Target, a core-binding (CB) domain-containing protein from Lachnospiraceae: MNEHLSAFVGYLTDKEKSKSTIESYTRYVKKFLKYVDGNEITKELVMQYRELLERKGSAYSTINLILISINCYFLILEFDLKITD
Starting binder, a 92-residue minibinder: SEQIKKARRAFLQLMAEEVKEEGENLDLDVVEFMLLMFEEMFEQFEQERHSGGGMSPAEESDMRMVKAAIEILKEIREKKAEEEAKKEEEEQ

Backbone model:
């Protein structure tokens, strides 16, 4: 997982995101991966995670930012985006 | 891996639905990040289509969903930019 997180950070750095933004997005991904605890990621599990964030009282804009950050992480892994040469 | 593809697909479906339902309520920063990600997804889908392997019905559905979301997000971004320009005009 460190290898995958490094690729994520590299992608965000290439897109010129600030250090604080990268740290926040990385934290969002790490929290989700801990929640998953190695289980299969299904649409139902992702919807349960969104409900958890809503119950914690997070604003909708914050929840959407969290979810799109995680989506970005899996996109990079699926397509092996060319950011490492 | 197939697990990574399943995860990406699950998040794509959820985010595309959110764009349709909450459109105007999304902050500009979120809209811009969504656009970046959805445009990247669309480019990757286009690469897979042209690589000669073809796309499954599920992948074609995902591609259409991404394209629709991009169109909505671009309209939202344009509207928000228009509101900002009008606001600056009123301050003069």
């Amino acid at each position: 997982m460190n290898e995958h997180l490094s690729a994520f950070v590299g992608y965000l750095t290439d897109k010129e995101k600030s250090k604080s933004t990268i740290e926040s997005y990385t934290r969002y991904v790490k929290k989700f991966l801990k929640y998953v605890d190695g289980n299969e990621i299904t649409k139902e599990l992702v919807m349960q995670y969104r409900e958890l964030l809503e119950r914690k009282g997070s604003a909708y804009s914050t929840i959407n930012l969290i979810l799109i950050s995680i989506n970005c992480y899996f996109l990079i892994l699926e397509f092996d985006l060319k950011i490492t040469d | 891996s197939e697990q990574i593809k399943k995860a990406r697909r699950a998040f794509l479906q959820l985010m595309a639905e959110e764009v349709k339902e909450e459109g105007e309520n999304l902050d500009l920063d979120v809209v811009e990040f969504m656009l970046l990600m959805f445009e990247e997804m669309f480019e990757q889908f286009e690469q897979e289509r042209h690589s000669g392997g073809g796309m499954s019905p599920a992948e074609e559905s995902d591609m259409r969903m991404v394209k629709a979301a991009i169109e909505i997000l671009k309209e939202i971004r344009e509207k928000k930019a228009e509101e900002e320009a009008k606001k600056e005009e009123e301050e003069q």

The site on the target is mostly helical, with a greasy middle and a charged rim. Tyr25, Phe32, Val46, Leu67, Ile68, Ile70, Phe74 and Leu75 supply the nonpolar surface. Around them sit Lys15, Lys43 and Arg50, which are positive, and Glu40 and Glu78, which are negative. Tyr60, Ser61 and Asn64 form a more polar patch.

The binder meets this surface with two helices and the loop between them. On its first helix, Ile4, Ala7, Phe11, Leu14 and Met15 face the target's nonpolar residues, while Lys6, Arg8, Glu17 and Glu18 pair with charges. The loop brings Asp27 to the target's Ser61. On the second helix, Phe33, Met34, Met37 and Met41 cover more of the greasy surface.

Everything here, structures and effects on binding alike, comes from computational prediction scored at the interface, not from measurement. Each variant is built on the best design so far, called the template, and compared with it.

What happens if Arg8, on the binder's first helix, changes to Ile? The variant is predicted to bind more tightly, by a plain margin, and becomes the new template. Arg8 lies against the target's Phe74 and Leu75 and forms a salt bridge with Glu78. Ile8 gives up that salt bridge but touches all three residues. A likely reason is that a nonpolar side chain suits the company of Phe74 and Leu75 better than a charged one.

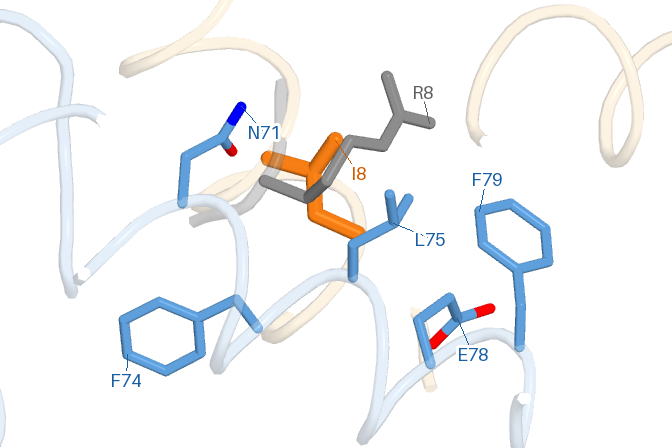
Arg8 to Ile, with the old side chain in gray, the new one in orange, and the target's Phe74, Leu75 and Glu78 in blue. The close-ups each come from a single predicted structure, whose polar contacts are dashed; some don't hold up in repeat predictions, and the text doesn't count them.

Next door, what does changing Ala7 to Val do? Predicted binding is essentially unchanged, so the template stays. Ala7 rests on the target's Ile41 and Phe74, and Val7 keeps both contacts. Elsewhere, the binder's Lys6 loses its salt bridge with Glu40, while Asn25 and Leu26 pick up contacts with Tyr60 and Asn64. The modest extra bulk appears to be tolerated here.

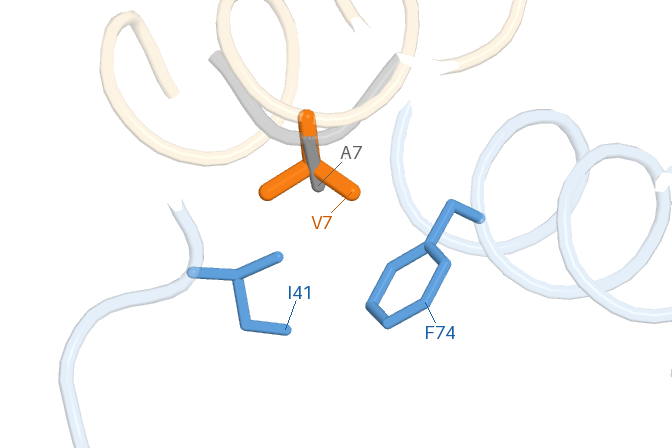
Ala7 to Val beside the target's Ile41 and Phe74.

Glu48, on the second helix, sits near a target residue of the same charge, Glu78. Does changing it to Gln help? Computed binding stays about level, and the change is not kept. Glu48 also lies against the target's Phe79, and Gln48 holds no steady contact at all. Easing the repulsion and losing that contact may roughly cancel.

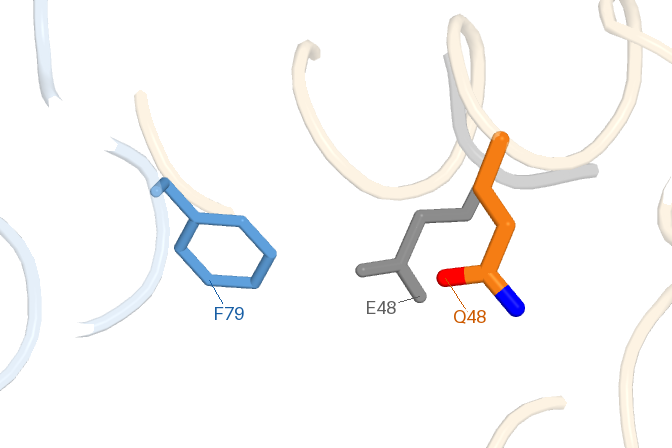
Glu48 to Gln near the target's Phe79.

If Val is tolerated at position 7, what about going smaller, Ala7 to Gly? This variant is inferior by the score, and the template is retained. The contact with the target's Phe74 disappears and only a trace of the one with Ile41 remains. Two new contacts form elsewhere, including a hydrogen bond from the binder's Gln3 side chain to the backbone of the target's Asn39, but they do not make up the difference. Gly has no side chain to fill the space, which probably accounts for the drop.

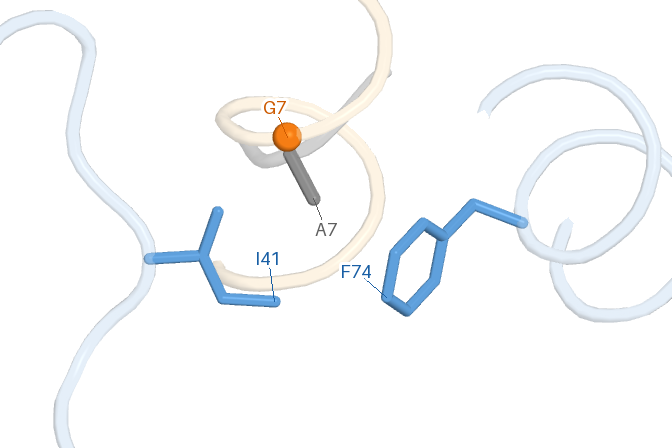
Ala7 to Gly, where the target's Ile41 and Phe74 lie opposite.

Gln44, on the second helix, touches the target's Phe79 and Leu81. Can it change to Lys? The two come out about even in the prediction, and the template stands. Lys44 touches the same two residues, with nothing else gained or lost. The added positive charge seems to find no use here, and to do no harm.

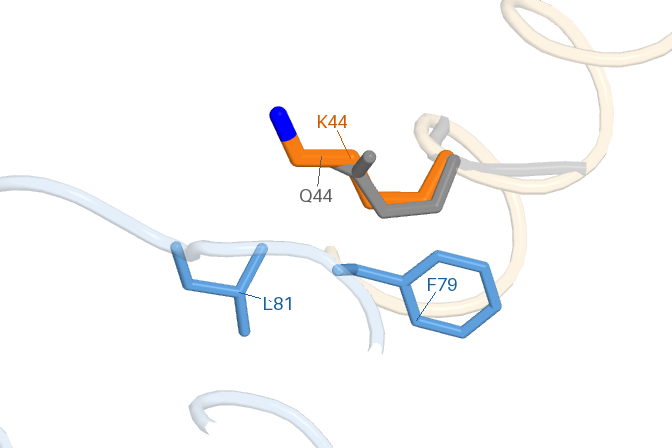
Gln44 to Lys against the target's Phe79 and Leu81.

And what if position 7 goes larger still, Ala7 to Leu? The variant is predicted to bind more weakly, so it is set aside. Leu7 does keep contact with the target's Ile41 and Phe74. However, the binder's Phe11 loses its contact with Phe74, and Lys6 loses its salt bridge with Glu40. Leu is probably too big for this spot and disturbs its neighbors.

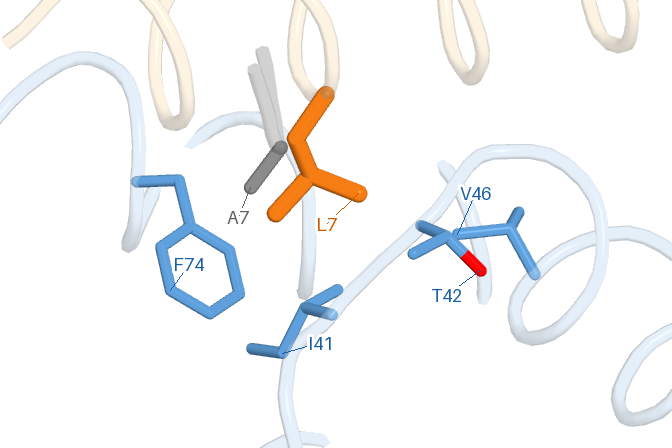
Ala7 to Leu among the target's Ile41, Thr42, Val46 and Phe74.

What do three changes do together: Met15 to Trp on the first helix, Asp27 to Thr in the loop, and Val30 to Leu at the start of the second helix? Predicted binding is greatly reduced, and the template stays. Trp15 reaches the target's Asn64 but loses Asn71. Thr27 lacks the hydrogen bond that Asp27 makes to Ser61. Leu30, in contrast, gains contacts with Asn64, Leu65 and Ile68. Trp is much bulkier than Met, which may be part of the trouble, but the group cannot show which change is to blame.

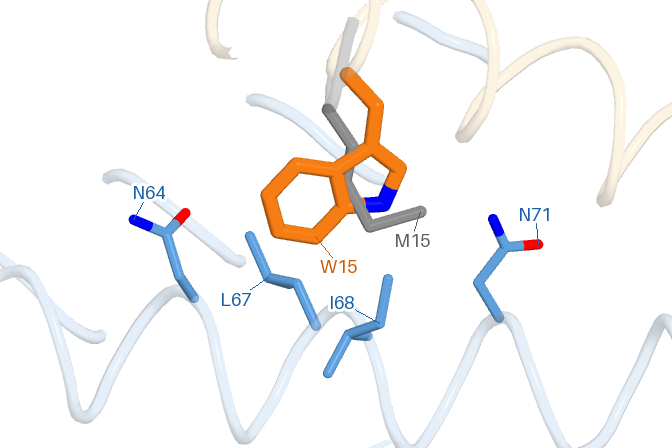
Met15 to Trp near the target's Asn64, Leu67, Ile68 and Asn71.

How does the binder take aromatic residues in place of three charged ones: Lys6 to Tyr, Glu40 to Trp and Glu48 to Phe? It comes out far behind in the prediction, and none of the three is kept. In the template, Lys6 pairs with the target's Glu40, and the binder's own Glu40 pairs with Lys15 and hydrogen-bonds to Tyr11. The variant's predicted placement is too uncertain for its new contacts to be read. Losing the two charge pairs may contribute, though the changes cannot be separated.

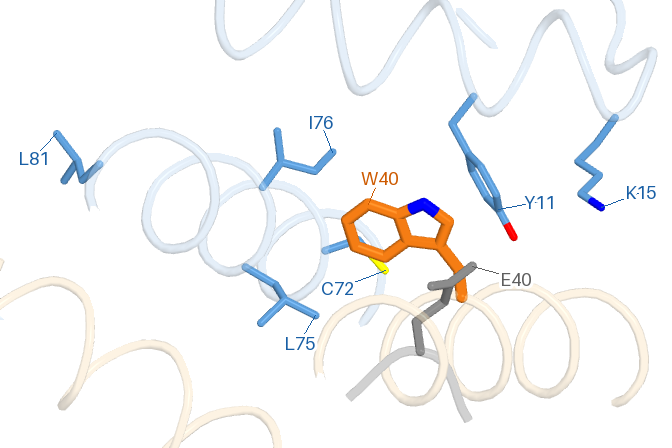
Glu40 to Trp near the target's Tyr11, Lys15 and Leu75.

What does Asp27 to Thr do in the loop when it is made alone? Computed binding goes up plainly, and this variant becomes the template. Asp27 makes one hydrogen bond to the target's Ser61. Thr27 makes two, one from its side chain and one from its backbone, and also rests against Ser61. Nearby, Asn25, Leu26 and Val30 gain contacts with Tyr60, Asn64 and Ser61. A small, uncharged side chain that can still hydrogen-bond seems to suit this polar spot.

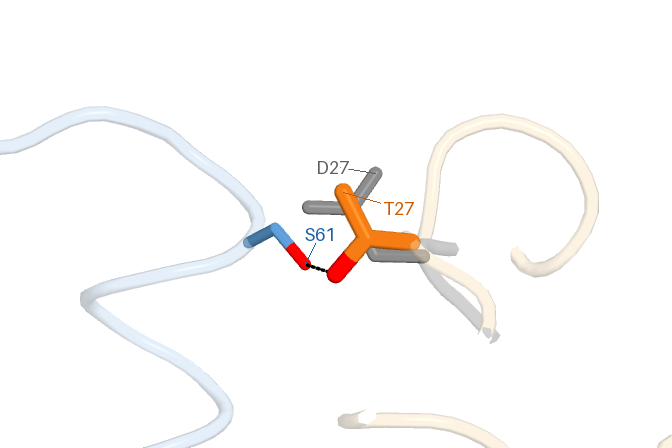
Asp27 to Thr beside the target's Ser61.

What if Thr27 goes back to Asp while Ile4 changes to Val and Gln44 to Met? The variant is far inferior by the score, and the template holds. Val4 still touches the target's Phe74, Leu77 and Glu78. Asp27 now has only a marginal contact with Ser61, and Met44 swaps Phe79 and Leu81 for Leu75. The lost hydrogen bonds at Ser61 fit the drop, but three changes share the result.

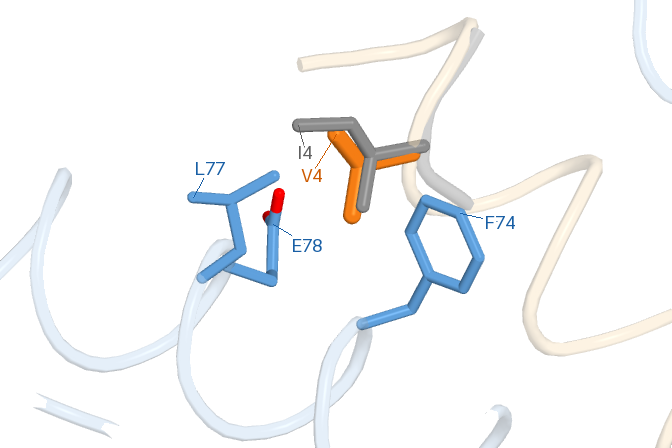
Ile4 to Val against the target's Phe74, Leu77 and Glu78.

Next come Glu18 to Asp on the first helix, and Phe38 to Ala and Gln44 to Arg on the second. Do they help as a group? They are predicted to bind much more weakly, and the template is unchanged. Asp18 keeps the salt bridge with the target's Arg50 and adds contacts with Tyr60 and Asn64. Arg44 holds on to Phe79 and Leu81. Ala38, however, loses the contact that Phe38 makes with Ile68. That loss of nonpolar surface is a plausible factor, not a proven one.

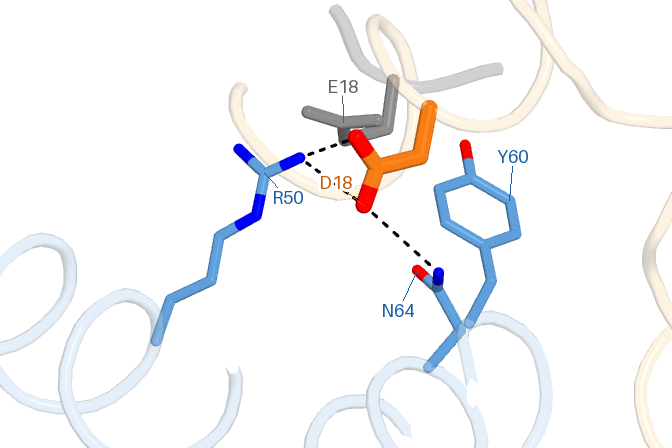
Glu18 to Asp near the target's Arg50, Tyr60 and Asn64.

How much does the greasy core tolerate if Phe11 changes to Asn, Phe33 to Tyr and Met41 to Ala? Predicted binding falls sharply, and the template stays. Phe11 touches six target residues, among them Phe32, Leu67 and Phe74. Phe33 covers Tyr25, Leu65 and Ile68, and Met41 meets Leu75. The variant has no dependable predicted pose, so its contacts cannot be compared. Placing polar Asn in a nonpolar pocket is a likely cost, but the group does not isolate it.

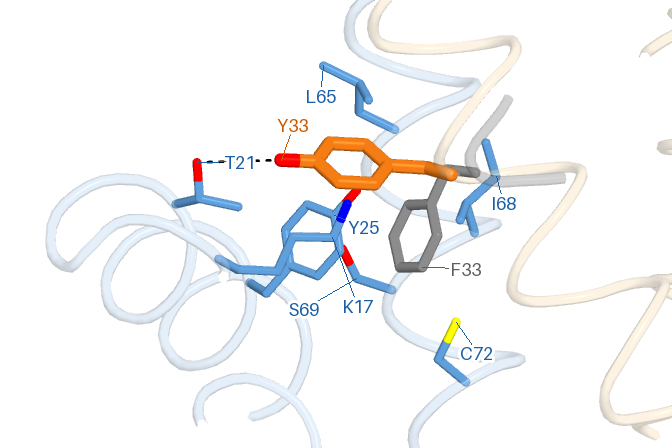
Phe33 to Tyr near the target's Tyr25, Leu65, Ile68 and Cys72.

What about Glu18 to Asp again, now with Ala10 to Ile on the first helix and Asp29 to Glu on the second? This time the variant is superior by a plain margin and becomes the template. Ile10 keeps Ala10's contact with the target's Lys43 and adds Thr42 and Val46. Asp18 pairs with Arg50, hydrogen-bonds to Asn64 through its side chain and to Tyr60 through its backbone. Glu29 gains a hydrogen bond to Tyr25 and a contact with Leu65, where Asp29 has nothing steady. The extra contacts probably matter as a set, and credit cannot be divided among the three.

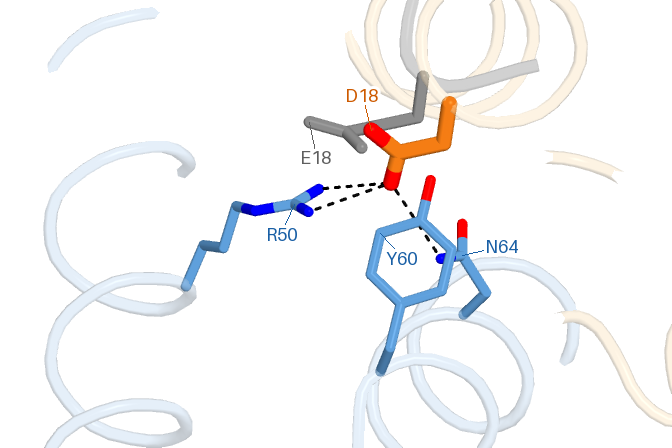
Glu18 to Asp, in its second grouping, with the target's Arg50, Tyr60 and Asn64.

Can the core take Ile4 to Lys, Phe11 to Tyr and Phe33 to Val together? Computed binding drops by a wide margin, and the template is kept. Ile4 rests on the target's Phe74, Leu77 and Glu78, while Phe11 and Phe33 fill the nonpolar surface. Again the predicted pose is too unsure to read. The group adds charge and polarity and removes an aromatic ring, all likely drawbacks on a greasy surface, with no way to rank them.

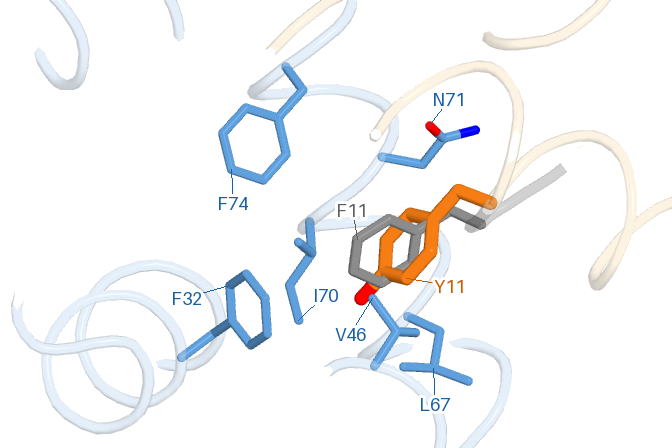
Phe11 to Tyr among the target's Phe32, Val46, Leu67 and Phe74.

What follows from changing Ile10 to Met, Glu29 to Tyr and Phe45 to His? The variant falls far behind in the prediction, and the template remains. Ile10 touches the target's Thr42, Lys43 and Val46, Glu29 hydrogen-bonds to Tyr25, and Phe45 only grazes Phe79. With no trustworthy pose for the variant, the contacts do not explain the result.

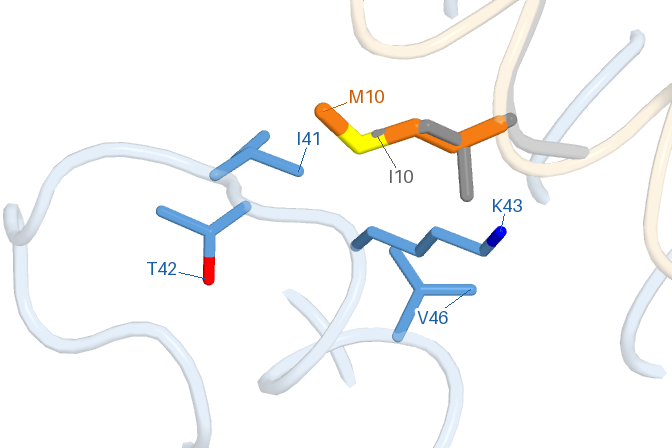
Ile10 to Met near the target's Thr42, Lys43 and Val46.

Does the loop need the charge at Glu22, or will Ala do? Predicted binding is about the same, and the template stays as it is. Glu22 rests against the target's Tyr60, and so does Ala22. The charge seems to add little.

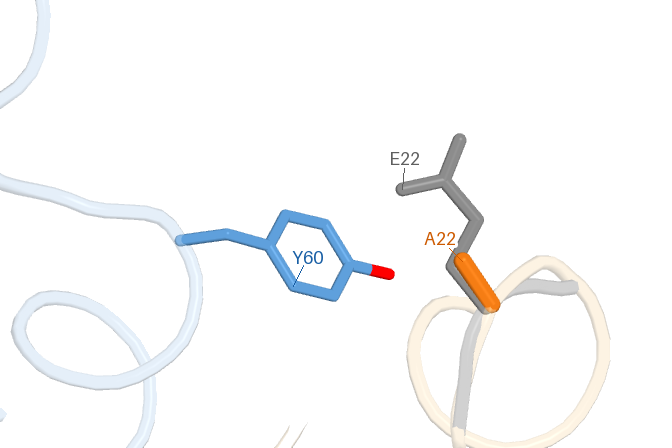
Glu22 to Ala beside the target's Tyr60.

What if Ser1 changes to Pro, Asp18 to Asn and Val30 to Leu? The variant is predicted to bind far more weakly and is not adopted. Pro1 loses the backbone hydrogen bond to the target's Glu78. Asn18 still hydrogen-bonds to Arg50 and Asn64 but, being neutral, has no salt bridge, and its contacts with Tyr60 are gone. Leu30 matches Val30's contacts. The missing charge pair may matter, though it shares the blame with the other changes.

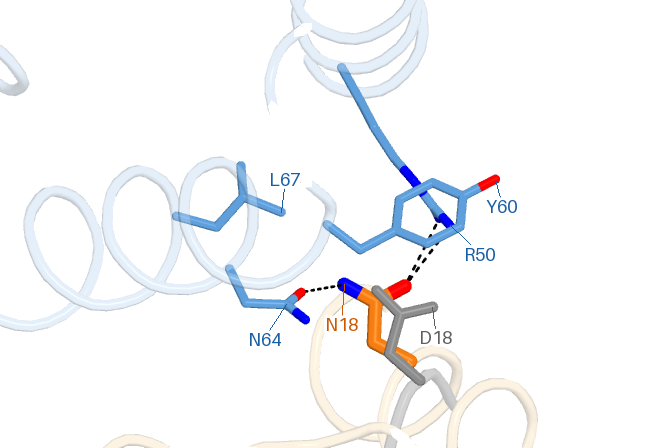
Asp18 to Asn near the target's Arg50, Tyr60 and Asn64.

And Ser1 to Lys, Phe33 to Trp and Met37 to Asn? Predicted binding is strongly reduced, leaving the template in place. Lys1 trades its backbone hydrogen bond for a salt bridge with the target's Asp85 and a contact with Leu81. Trp33 keeps most of Phe33's contacts but loses Ser69. Asn37 loses Tyr11 and Leu75. A polar side chain in Met37's nonpolar surroundings is a likely weakness, but not an isolated one.

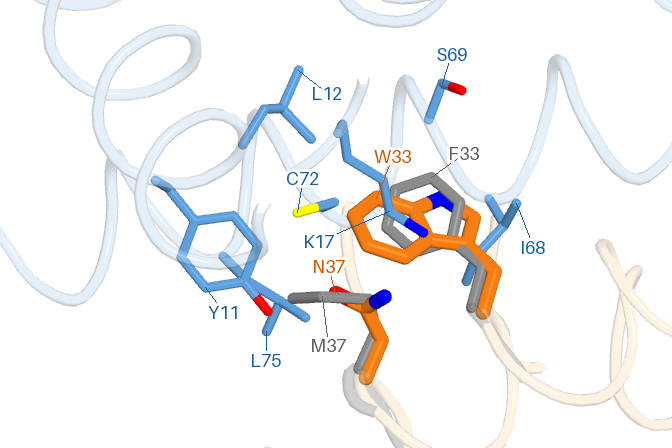
Phe33 to Trp and Met37 to Asn near the target's Tyr11, Leu12, Ile68 and Leu75.

Finally, can Met15 change to Leu? The score barely moves, so the template stands. Leu15 touches the same target residues as Met15: Leu67, Ile68 and Asn71. The two side chains are similar in size and both nonpolar, which probably explains the tie.

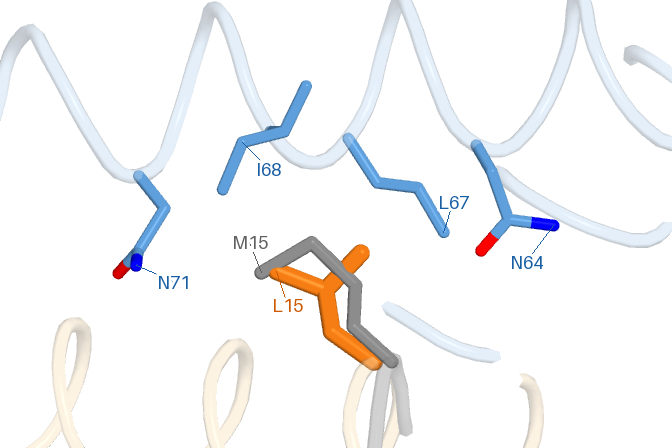
Met15 to Leu against the target's Leu67, Ile68 and Asn71.

The best design overall is therefore the template that carries Arg8 to Ile, Asp27 to Thr, Ala10 to Ile, Glu18 to Asp and Asp29 to Glu. Its computed binding is far better than the starting binder's, and its predicted interface is confident.

Best design: SEQIKKAIRIFLQLMAEDVKEEGENLTLEVVEFMLLMFEEMFEQFEQERHSGGGMSPAEESDMRMVKAAIEILKEIREKKAEEEAKKEEEEQ

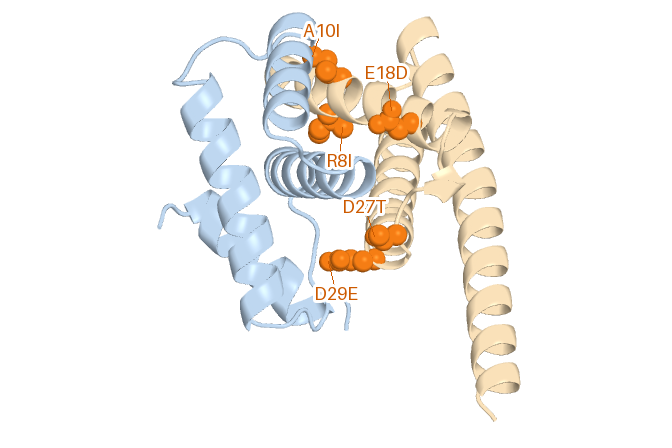
The whole complex, with the target in pale blue, the binder in pale orange, and the changed side chains as orange spheres.

So what does this target want from a binder? The predictions favor a nonpolar face on both helices. On the first, Ile4, Ile8, Phe11 and Met15 cover the surface around Phe74, Leu67 and Ile68. On the second, Phe33, Met37, Phe38 and Met41 continue it. Ile8 is supported by a change made alone, and Met15 can equally be Leu. At the other positions, every replacement comes in a losing group, so keeping the original residues is the cautious choice, not a proven need.

Size matters at position 7, where Ala and Val score alike while Gly and Leu both fall behind. Ile at position 10 belongs to a winning group, but its own share is unknown.

At the polar edge, Thr27 is the clearest lesson, since it improves the prediction alone by meeting Ser61. Asp18 offers a negative charge to Arg50, and Glu29 reaches Tyr25. They arrive together in a winning group, though Asp18 also appears in a losing one, so its support is weaker. The charge pairs of Lys6 with the target's Glu40, and of the binder's Glu40 with Lys15, look worth keeping, but no change tests either alone.

Some positions are forgiving: Glu22 can be Ala, Gln44 can be Lys, and Glu48 can be Gln with little predicted effect. What the predictions advise against is leaving position 7 empty or overfilled. They also urge caution about polar or charged residues in the greasy core, and about several changes there at once.